The target is the PhnA protein from Myxococcia, possibly a single domain of it: MAKGKDKHNAYQNALQLLGKDLARRAKSKCELSGTPGTLRIFDLEGFGTEPSLDHTLMVCPEVAAHLEHKGLKGAALHYLETAVWSELPVIRRAAVRILEAVDEPWAREAIDNAKMMDANTAEDDEVY

The starting binder is a 112-residue nanobody (VHH): EVQLVESGGGLVQAGGSLRLSCVASGITLGDSFLAWYRQPPGNERDWVATIRKSLEFQADSVKGRFTVSRDNAKNTLYLQMNSLEPEDTATYYCWDLDVHIWGQGTLVTVSS

Modelled complex:
Amino acid sequence: MAKGKDKHNAYQNALQLLGKDLARRAKSKCELSGTPGTLRIFDLEGFGTEPSLDHTLMVCPEVAAHLEHKGLKGAALHYLETAVWSELPVIRRAAVRILEAVDEPWAREAIDNAKMMDANTAEDDEVY
Amino acid sequence: EVQLVESGGGLVQAGGSLRLSCVASGITLGDSFLAWYRQPPGNERDWVATIRKSLEFQADSVKGRFTVSRDNAKNTLYLQMNSLEPEDTATYYCWDLDVHIWGQGTLVTVSS
Repeated sequence: MAKGKDKHNAYQNALQLLGKDLARRAKSKCELSGTPGTLRIFDLEGFGTEPSLDHTLMVCPEVAAHLEHKGLKGAALHYLETAVWSELPVIRRAAVRILEAVDEPWAREAIDNAKMMDANTAEDDEVY
Repeated sequence: EVQLVESGGGLVQAGGSLRLSCVASGITLGDSFLAWYRQPPGNERDWVATIRKSLEFQADSVKGRFTVSRDNAKNTLYLQMNSLEPEDTATYYCWDLDVHIWGQGTLVTVSS
């Protein structure tokens, strides 16, 4: 019990150490929807993987719920049509994670657009 | 601050052509990530085309008929639409990913 709590505390501390870099990247806006307001760190890999800018992002509470596949109501998800075109792979990956839970033709097209962006930016990306 | 204003919409016969304009202010188009979307009456918005630097992507439904171009001196993005069909009827929107701004839209009606 104490050792499990110590691992969770270390993980949370590692996330907080990314906080300034993430806030600077996000420019006070949800990195998926562009909505200003209260943001939190979301880790696409979760507990068990060392936190990194490559799989963490700043999101508003509504988008955080969408990333957990909750509250997936059509009109609230249109930000995904634009998020798949982000220059940041982590943002495209996060958008696809939500889109995979949406069984609509527009969501399938958005996933395909994210794949087109991945293919066109892979040669330019640095390996880290 | 950043604004996108679409124009050039109107009524056109099937088989006809139109050129839409999107005038940008507050950004420089040469480095901007811009897209055209359209919303048919009573339907959700559909992606039409995206331009990023030297790359252009087009939806399959418009490939070969629509062309995106830009005039950096006028800070304007264009959508040339040829061989128009009734299913191309929609309000057309210009969009900027970096600032999450949509224009007000311009209506294109294609009659048979």

The site is mostly helical. It includes target H78, E81, T82 and W85, the loop residues S86 and E87 that follow, a helical stretch from E109 to D124, and a separate loop carrying S33 and G34. Numbering runs sequentially along each chain and follows no antibody scheme.

In the starting design, binder F33 (CDR1), W47 (framework), T50 and F57 (CDR2) and L97 (CDR3) all pack against target W85. Binder Y37 hydrogen-bonds to that tryptophan and to the backbone of target E81. Binder R52 forms a salt bridge with target E87, W95 and W102 rest on target T82, and E44 reaches target H78.

Nothing here is measured: every structure is predicted, and each effect reflects how the prediction model scores the interface. Each variant is built on and compared with the incumbent, the best design so far.

## L97F

L97F in CDR3 leaves the ranking about where it was. The leucine lies against target W85 and S86, whereas the phenylalanine covers T82 and W85, and binder W95 loses its own contact with T82. Elsewhere, binder R52 gains packing on target M117 and D60 gains a backbone hydrogen bond to target E109, but binder D46 comes close to the like-charged target E81. The ring appears to fit, with gains and losses roughly cancelling. The starting design remains the incumbent.

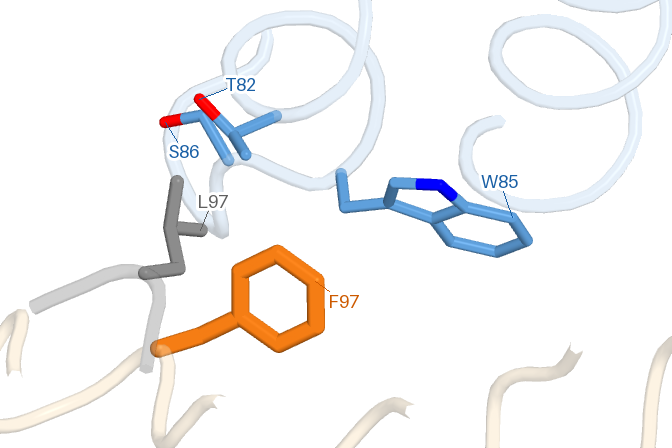
L97F beside target T82, W85 and S86, with the old side chain in gray, the new one in orange and target residues in blue. Only one of the repeated predictions is pictured each time, with dashes for its possible hydrogen bonds; only those that persist from model to model count as bonds in the text.

## F57Y+H100N

F57Y+H100N ranks lower and is dropped. In the incumbent, F57 packs against target W85, M116 and N120, and H100 in CDR3 rests on target G34. The variant cannot be placed reliably on the target, so there are no new contacts to read. An added hydroxyl could be awkward in the largely nonpolar surroundings of position 57, but this pair alone cannot show which substitution is responsible.

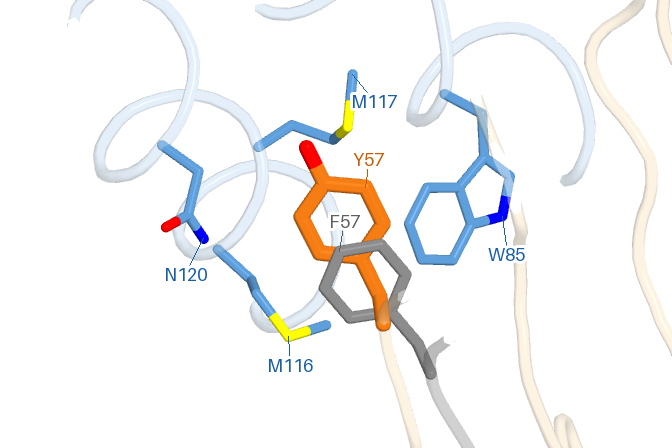
F57Y with target W85, M116, M117 and N120.

## F33I+L97Y

With F33I+L97Y the modelled interface improves. At position 33, isoleucine keeps the contact with target W85 and exchanges M117 for E87, while binder R52 now packs on M117. At position 97, tyrosine gives up the leucine's contact with target W85, lies along T82, A83 and S86, and hydrogen-bonds to S86. Binder E44 and L55 lose their packing on target H78 and N120, respectively.

A ring with a polar tip plausibly suits the serine and threonine here, and phenylalanine alone brought no gain. Still, neither substitution is tested separately, so the credit belongs to the pair. Both are carried forward.

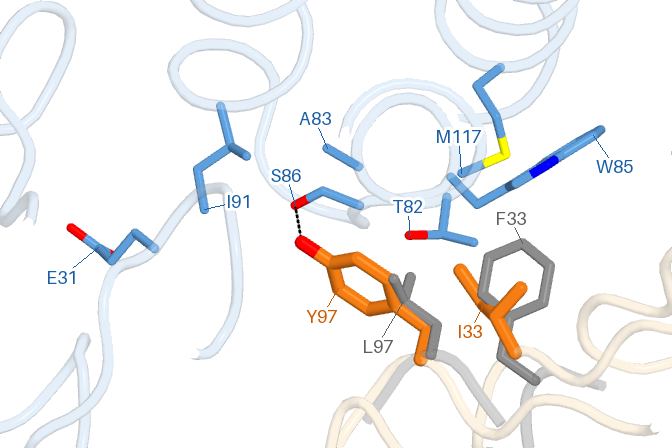
F33I+L97Y amid target T82, A83, W85, S86 and M117.

## L55K

The calculation favors L55K, which joins the incumbent. Leucine and lysine alike only graze target N120 from this CDR2 position, so direct contacts do not explain the gain. One possibility is that a positive charge suits the acidic end of this target helix, around E123 and D124, although the lysine forms no salt bridge in this model.

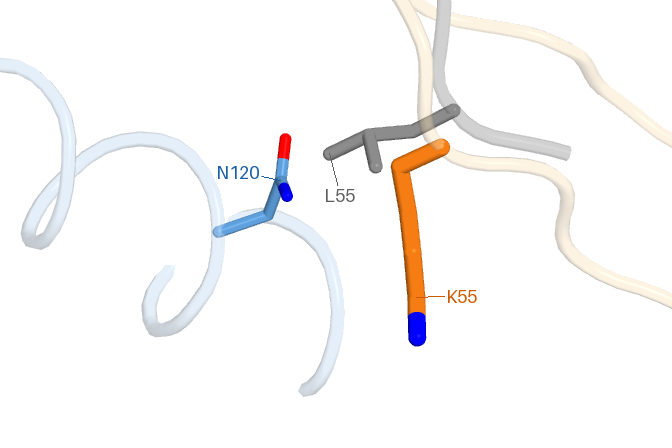
L55K next to target N120.

## L29I

L29I makes no appreciable difference to the ranking and is not kept. Neither side chain at this CDR1 position holds a consistent contact with the target. Exchanging one hydrophobic isomer for another away from the interface probably changes little that the target encounters.

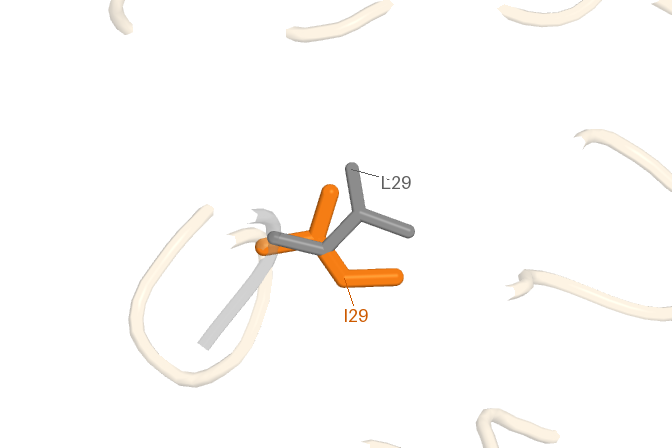
L29I, with no target residue near enough to be drawn.

## I33T

I33T ranks level with the incumbent. Isoleucine packs on target W85 and E87; threonine gives up that packing and hydrogen-bonds to E87 instead. It keeps the branch at the beta carbon, and its hydroxyl may make up for the lost nonpolar surface. I33 stays.

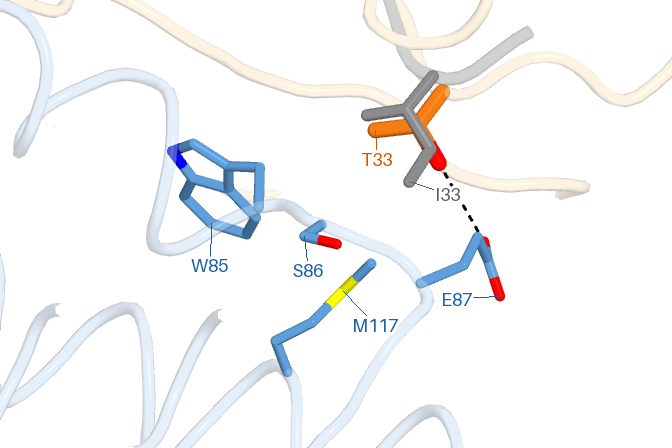
I33T with target W85, S86, E87 and M117.

## I33V

Predicted affinity is essentially unchanged by I33V. Valine, one carbon smaller, still packs on target E87 but no longer reaches W85, and binder Y97 loses its hydrogen bond to target S86. Neither contact therefore looks indispensable. Position 33 seems to accept several compact, beta-branched side chains, and the incumbent keeps isoleucine.

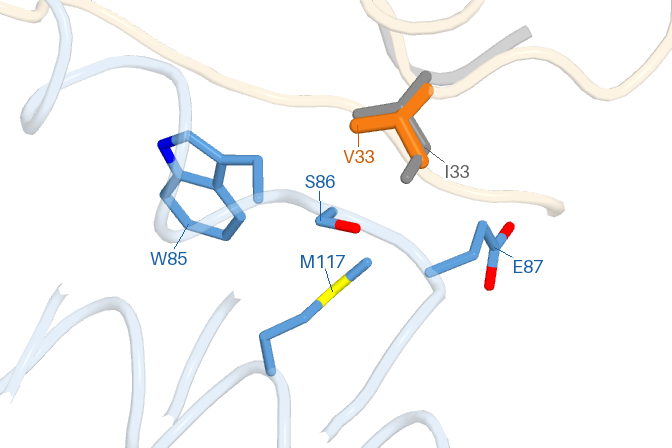
I33V beside target W85, S86, E87 and M117.

## R52W

The modelled interface deteriorates with R52W. In the incumbent, this CDR2 arginine forms salt bridges with target E87 and D124, hydrogen-bonds to N120, and packs against E87, M117 and T121. Tryptophan packs against all of these residues and hydrogen-bonds to E87, but it carries no charge.

Binder K55 gains packing and a hydrogen bond with target N120, plus a salt bridge with E123, yet the variant still falls short. The likely lesson is that broad packing does not replace a cation between the target's carboxylates. R52 is retained.

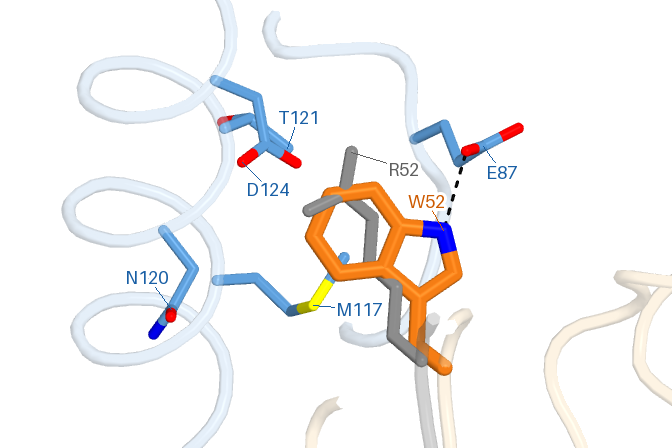
R52W among target E87, M117, N120, T121 and D124.

## F57L+Y97F

F57L+Y97F ranks far lower and is discarded. F57L removes the ring that lies against target W85, M116 and N120, while Y97F removes the hydroxyl that bonds to target S86. No dependable binding pose is predicted for the variant.

Phenylalanine at 97 was tolerated in the starting design, and the S86 hydrogen bond disappeared without penalty in I33V. Suspicion thus falls more on F57L, though the substitutions are not separated here.

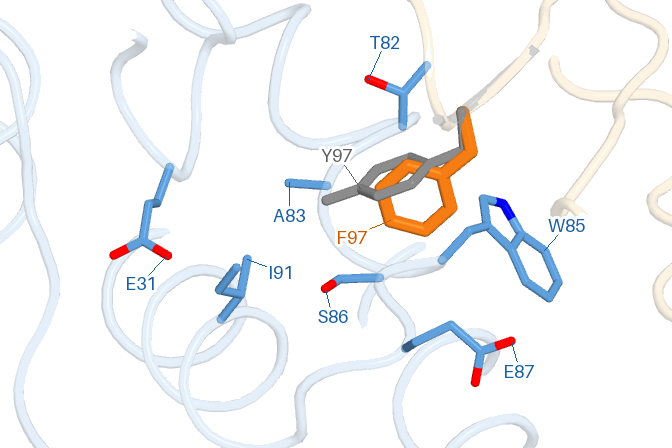
Y97F, with the variant laid onto the earlier design's pose, near target T82, A83, W85, S86 and E87.

## D98E

The calculation is indifferent to D98E. The CDR3 aspartate has no lasting contact with the target, whereas the longer glutamate reaches target K27 and forms a salt bridge. A charge pair at the rim may bring little because both partners are already well solvated by water. The incumbent keeps D98.

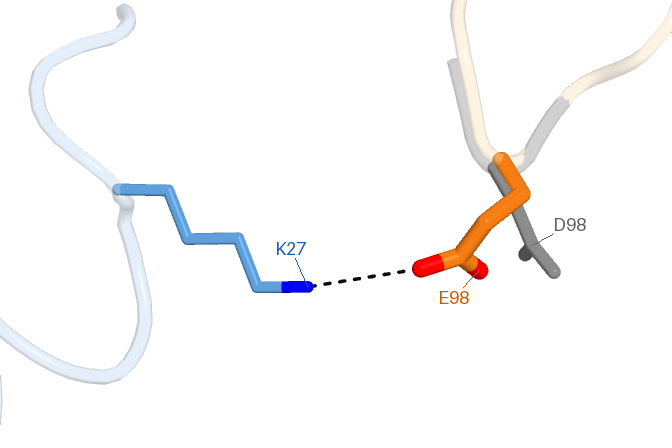
D98E and target K27.

## H100N

On its own, H100N ranks higher and is carried forward. The histidine by now only brushes target G34, and the smaller asparagine lightly touches S33 and G34 of the same target loop. The clearer changes lie elsewhere: binder K55 packs on target N120, and W95 gains contact with target W85.

The benefit may be indirect, with a smaller residue at the edge letting the binder settle more closely. The result also points to F57Y as the likelier liability in F57Y+H100N, although that pair was tested on a different background.

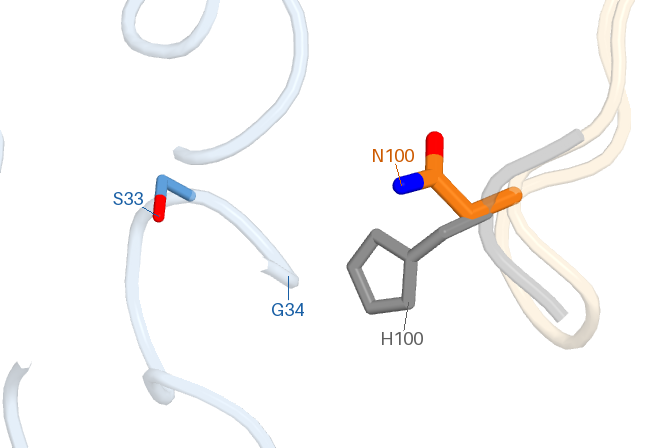
H100N beside target S33 and G34.

## K53G

Predicted affinity is much lower with K53G, which is rejected. This CDR2 lysine forms a salt bridge with target D124, the same carboxylate that binder R52 engages. With glycine, the model finds no convincing placement for the binder. Losing the charge pair is a plausible cause, but glycine also makes the backbone more flexible and could unsettle the loop that presents R52.

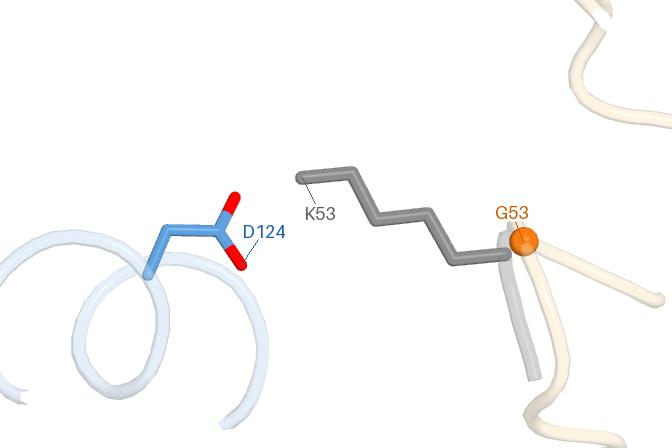
K53G near target D124, with the variant superimposed on the earlier design's pose.

## V99D

V99D neither raises nor lowers the ranking noticeably. Neither valine nor aspartate makes steady contact with the target from this CDR3 position. Tolerance of so different a side chain suggests that it points away from the interface. V99 remains.

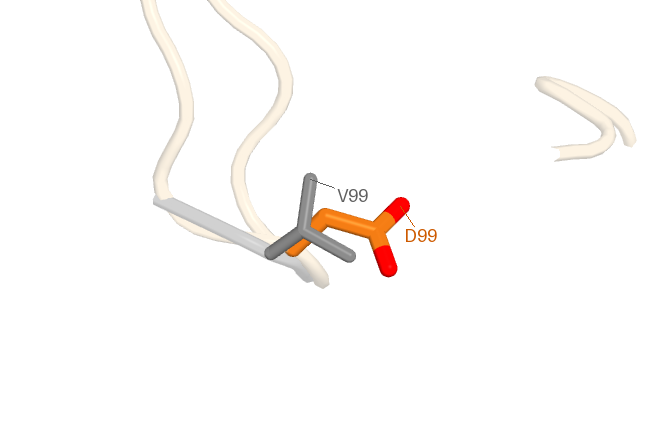
V99D, which has no target residue close enough to show.

## T50I

T50I is strongly disfavored by the calculation. Both threonine and isoleucine pack on target W85, but the surrounding contacts shift. Binder F57 loses W85, Y37 loses its packing on target T82, and K55 loses its packing on target N120. Binder D46 also approaches the like-charged target E109. New contacts, from binder W47 to target M116 and a salt bridge from K55 to target E123, do not compensate.

The larger side chain probably crowds the pocket around target W85 and displaces its neighbours, though loss of the threonine hydroxyl may also matter. T50 is kept.

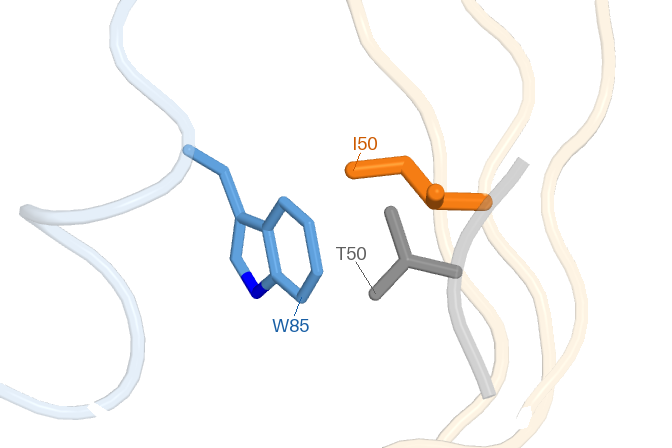
T50I against target W85.

## D98K

With D98K the modelled interface is about as good as before. Like aspartate, lysine finds no stable partner on the target. Aspartate, glutamate and lysine have now all ranked alike, which suggests that charge at position 98 matters little. The incumbent is unchanged.

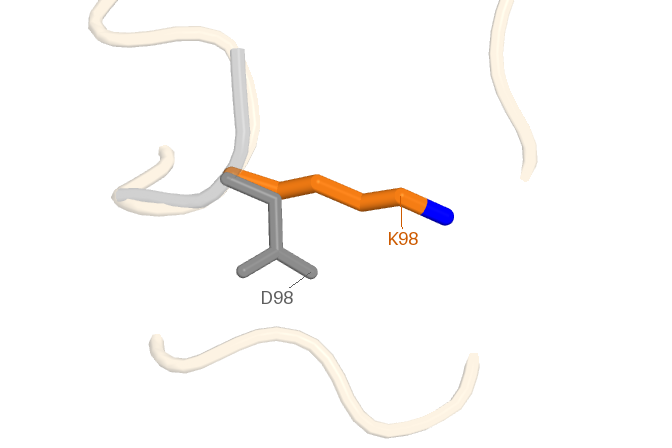
D98K, with no target residue within drawing range.

## G30S+S32D

G30S+S32D ranks lower and is not adopted. Neither CDR1 position keeps a contact with the target before or after, so the contacts offer no explanation. Replacing glycine could restrict the loop's shape, or the added negative charge could be unwelcome near an acidic site. Both ideas are conjecture, and neither substitution can be singled out.

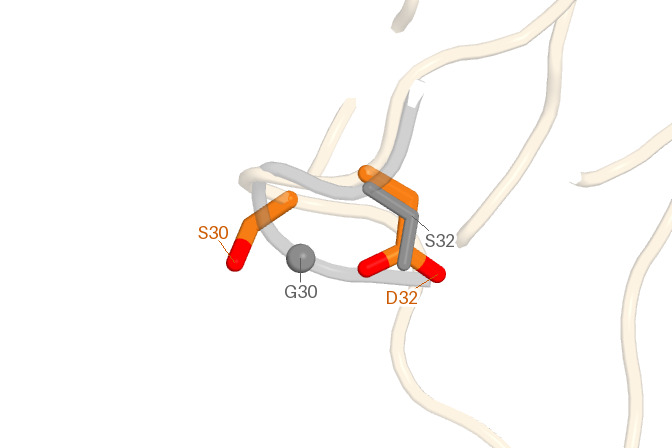
G30S+S32D, with no target residue close enough to appear.

## K53R

K53R leaves predicted affinity about the same. Arginine preserves the lysine's salt bridge with target D124. Set beside the glycine result, this suggests that a long, positively charged side chain is what counts here, with either head group serving. K53 stays.

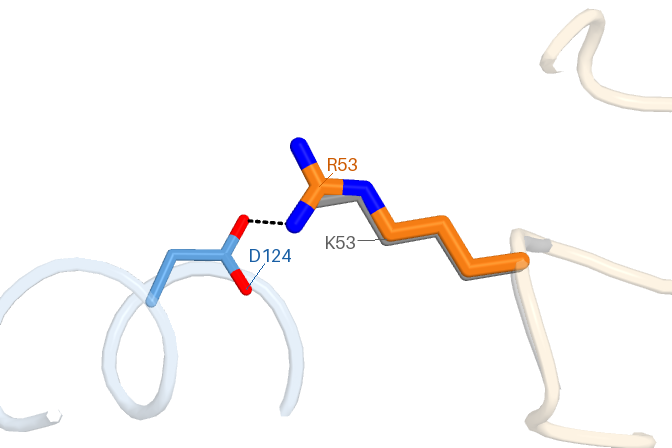
K53R with target D124.

## I33Q

The modelled interface deteriorates sharply with I33Q. Isoleucine sits against target W85 and E87, whereas the glutamine variant yields no trustworthy pose. Polarity alone is an unlikely reason, since threonine was tolerated, and so is size alone, since the starting design held phenylalanine. A long, flexible side chain ending in an amide may simply fit poorly beside the tryptophan. The incumbent stands.

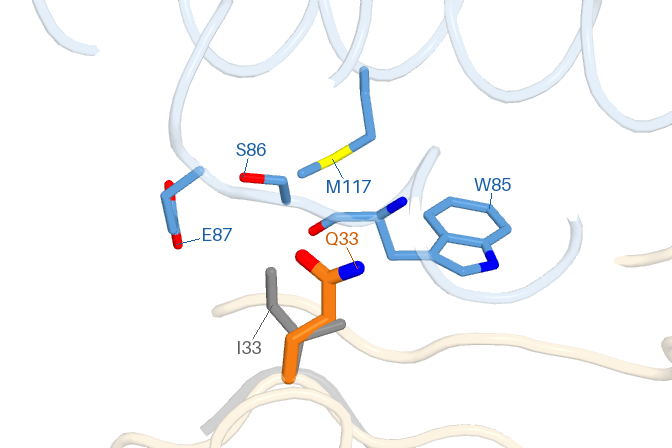
I33Q, overlaid on the earlier design's pose, with target W85, S86, E87 and M117.

## The resulting design

The best design carries F33I+L55K+L97Y+H100N. It ranks far higher than the start, and its interface is predicted with confidence.

Its sequence is: EVQLVESGGGLVQAGGSLRLSCVASGITLGDSILAWYRQPPGNERDWVATIRKSKEFQADSVKGRFTVSRDNAKNTLYLQMNSLEPEDTATYYCWDYDVNIWGQGTLVTVSS

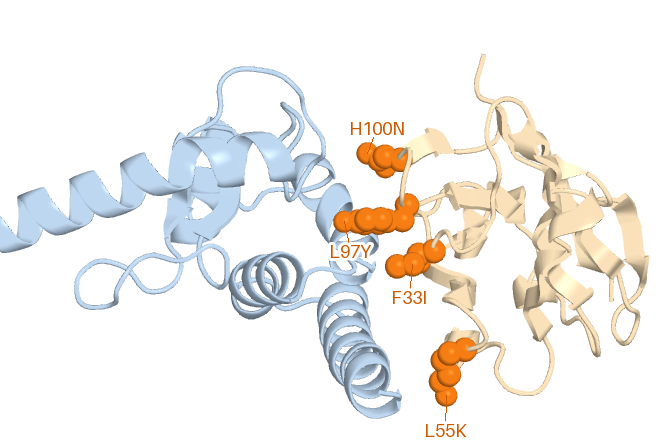
The whole final complex, with the target in pale blue, the binder in pale orange and the side chains that differ from the start as orange spheres.

## What the predictions favor

The predictions favor a close-fitting, largely nonpolar pocket around target W85, formed by binder I33, Y37, W47, T50, F57, W95 and Y97. Position 50 does better with threonine than with the bulkier isoleucine. Position 57 is safest as phenylalanine, although its replacements were tested only in pairs. Position 33 accepts isoleucine, valine or threonine. Tyrosine at 97, which arrived together with I33, offers a ring for packing and a hydroxyl for target S86. Binder Y37, W47, W95 and W102 were never varied, so their importance is inferred from contacts alone.

Beside that pocket, the calculation favors positive charge in CDR2: arginine at 52 between target E87 and D124, lysine or arginine at 53 facing D124, and lysine over leucine at 55 near N120. At the CDR3 edge it prefers asparagine to histidine at 100, while the substitutions tried at 29, 98 and 99 make little difference.

The changes to avoid are those that remove the charge at 52 or 53, crowd position 50, put glutamine at 33, or combine G30S with S32D. An added contact is not enough to raise predicted affinity, particularly if it lies at the rim or comes at the expense of the fit around target W85.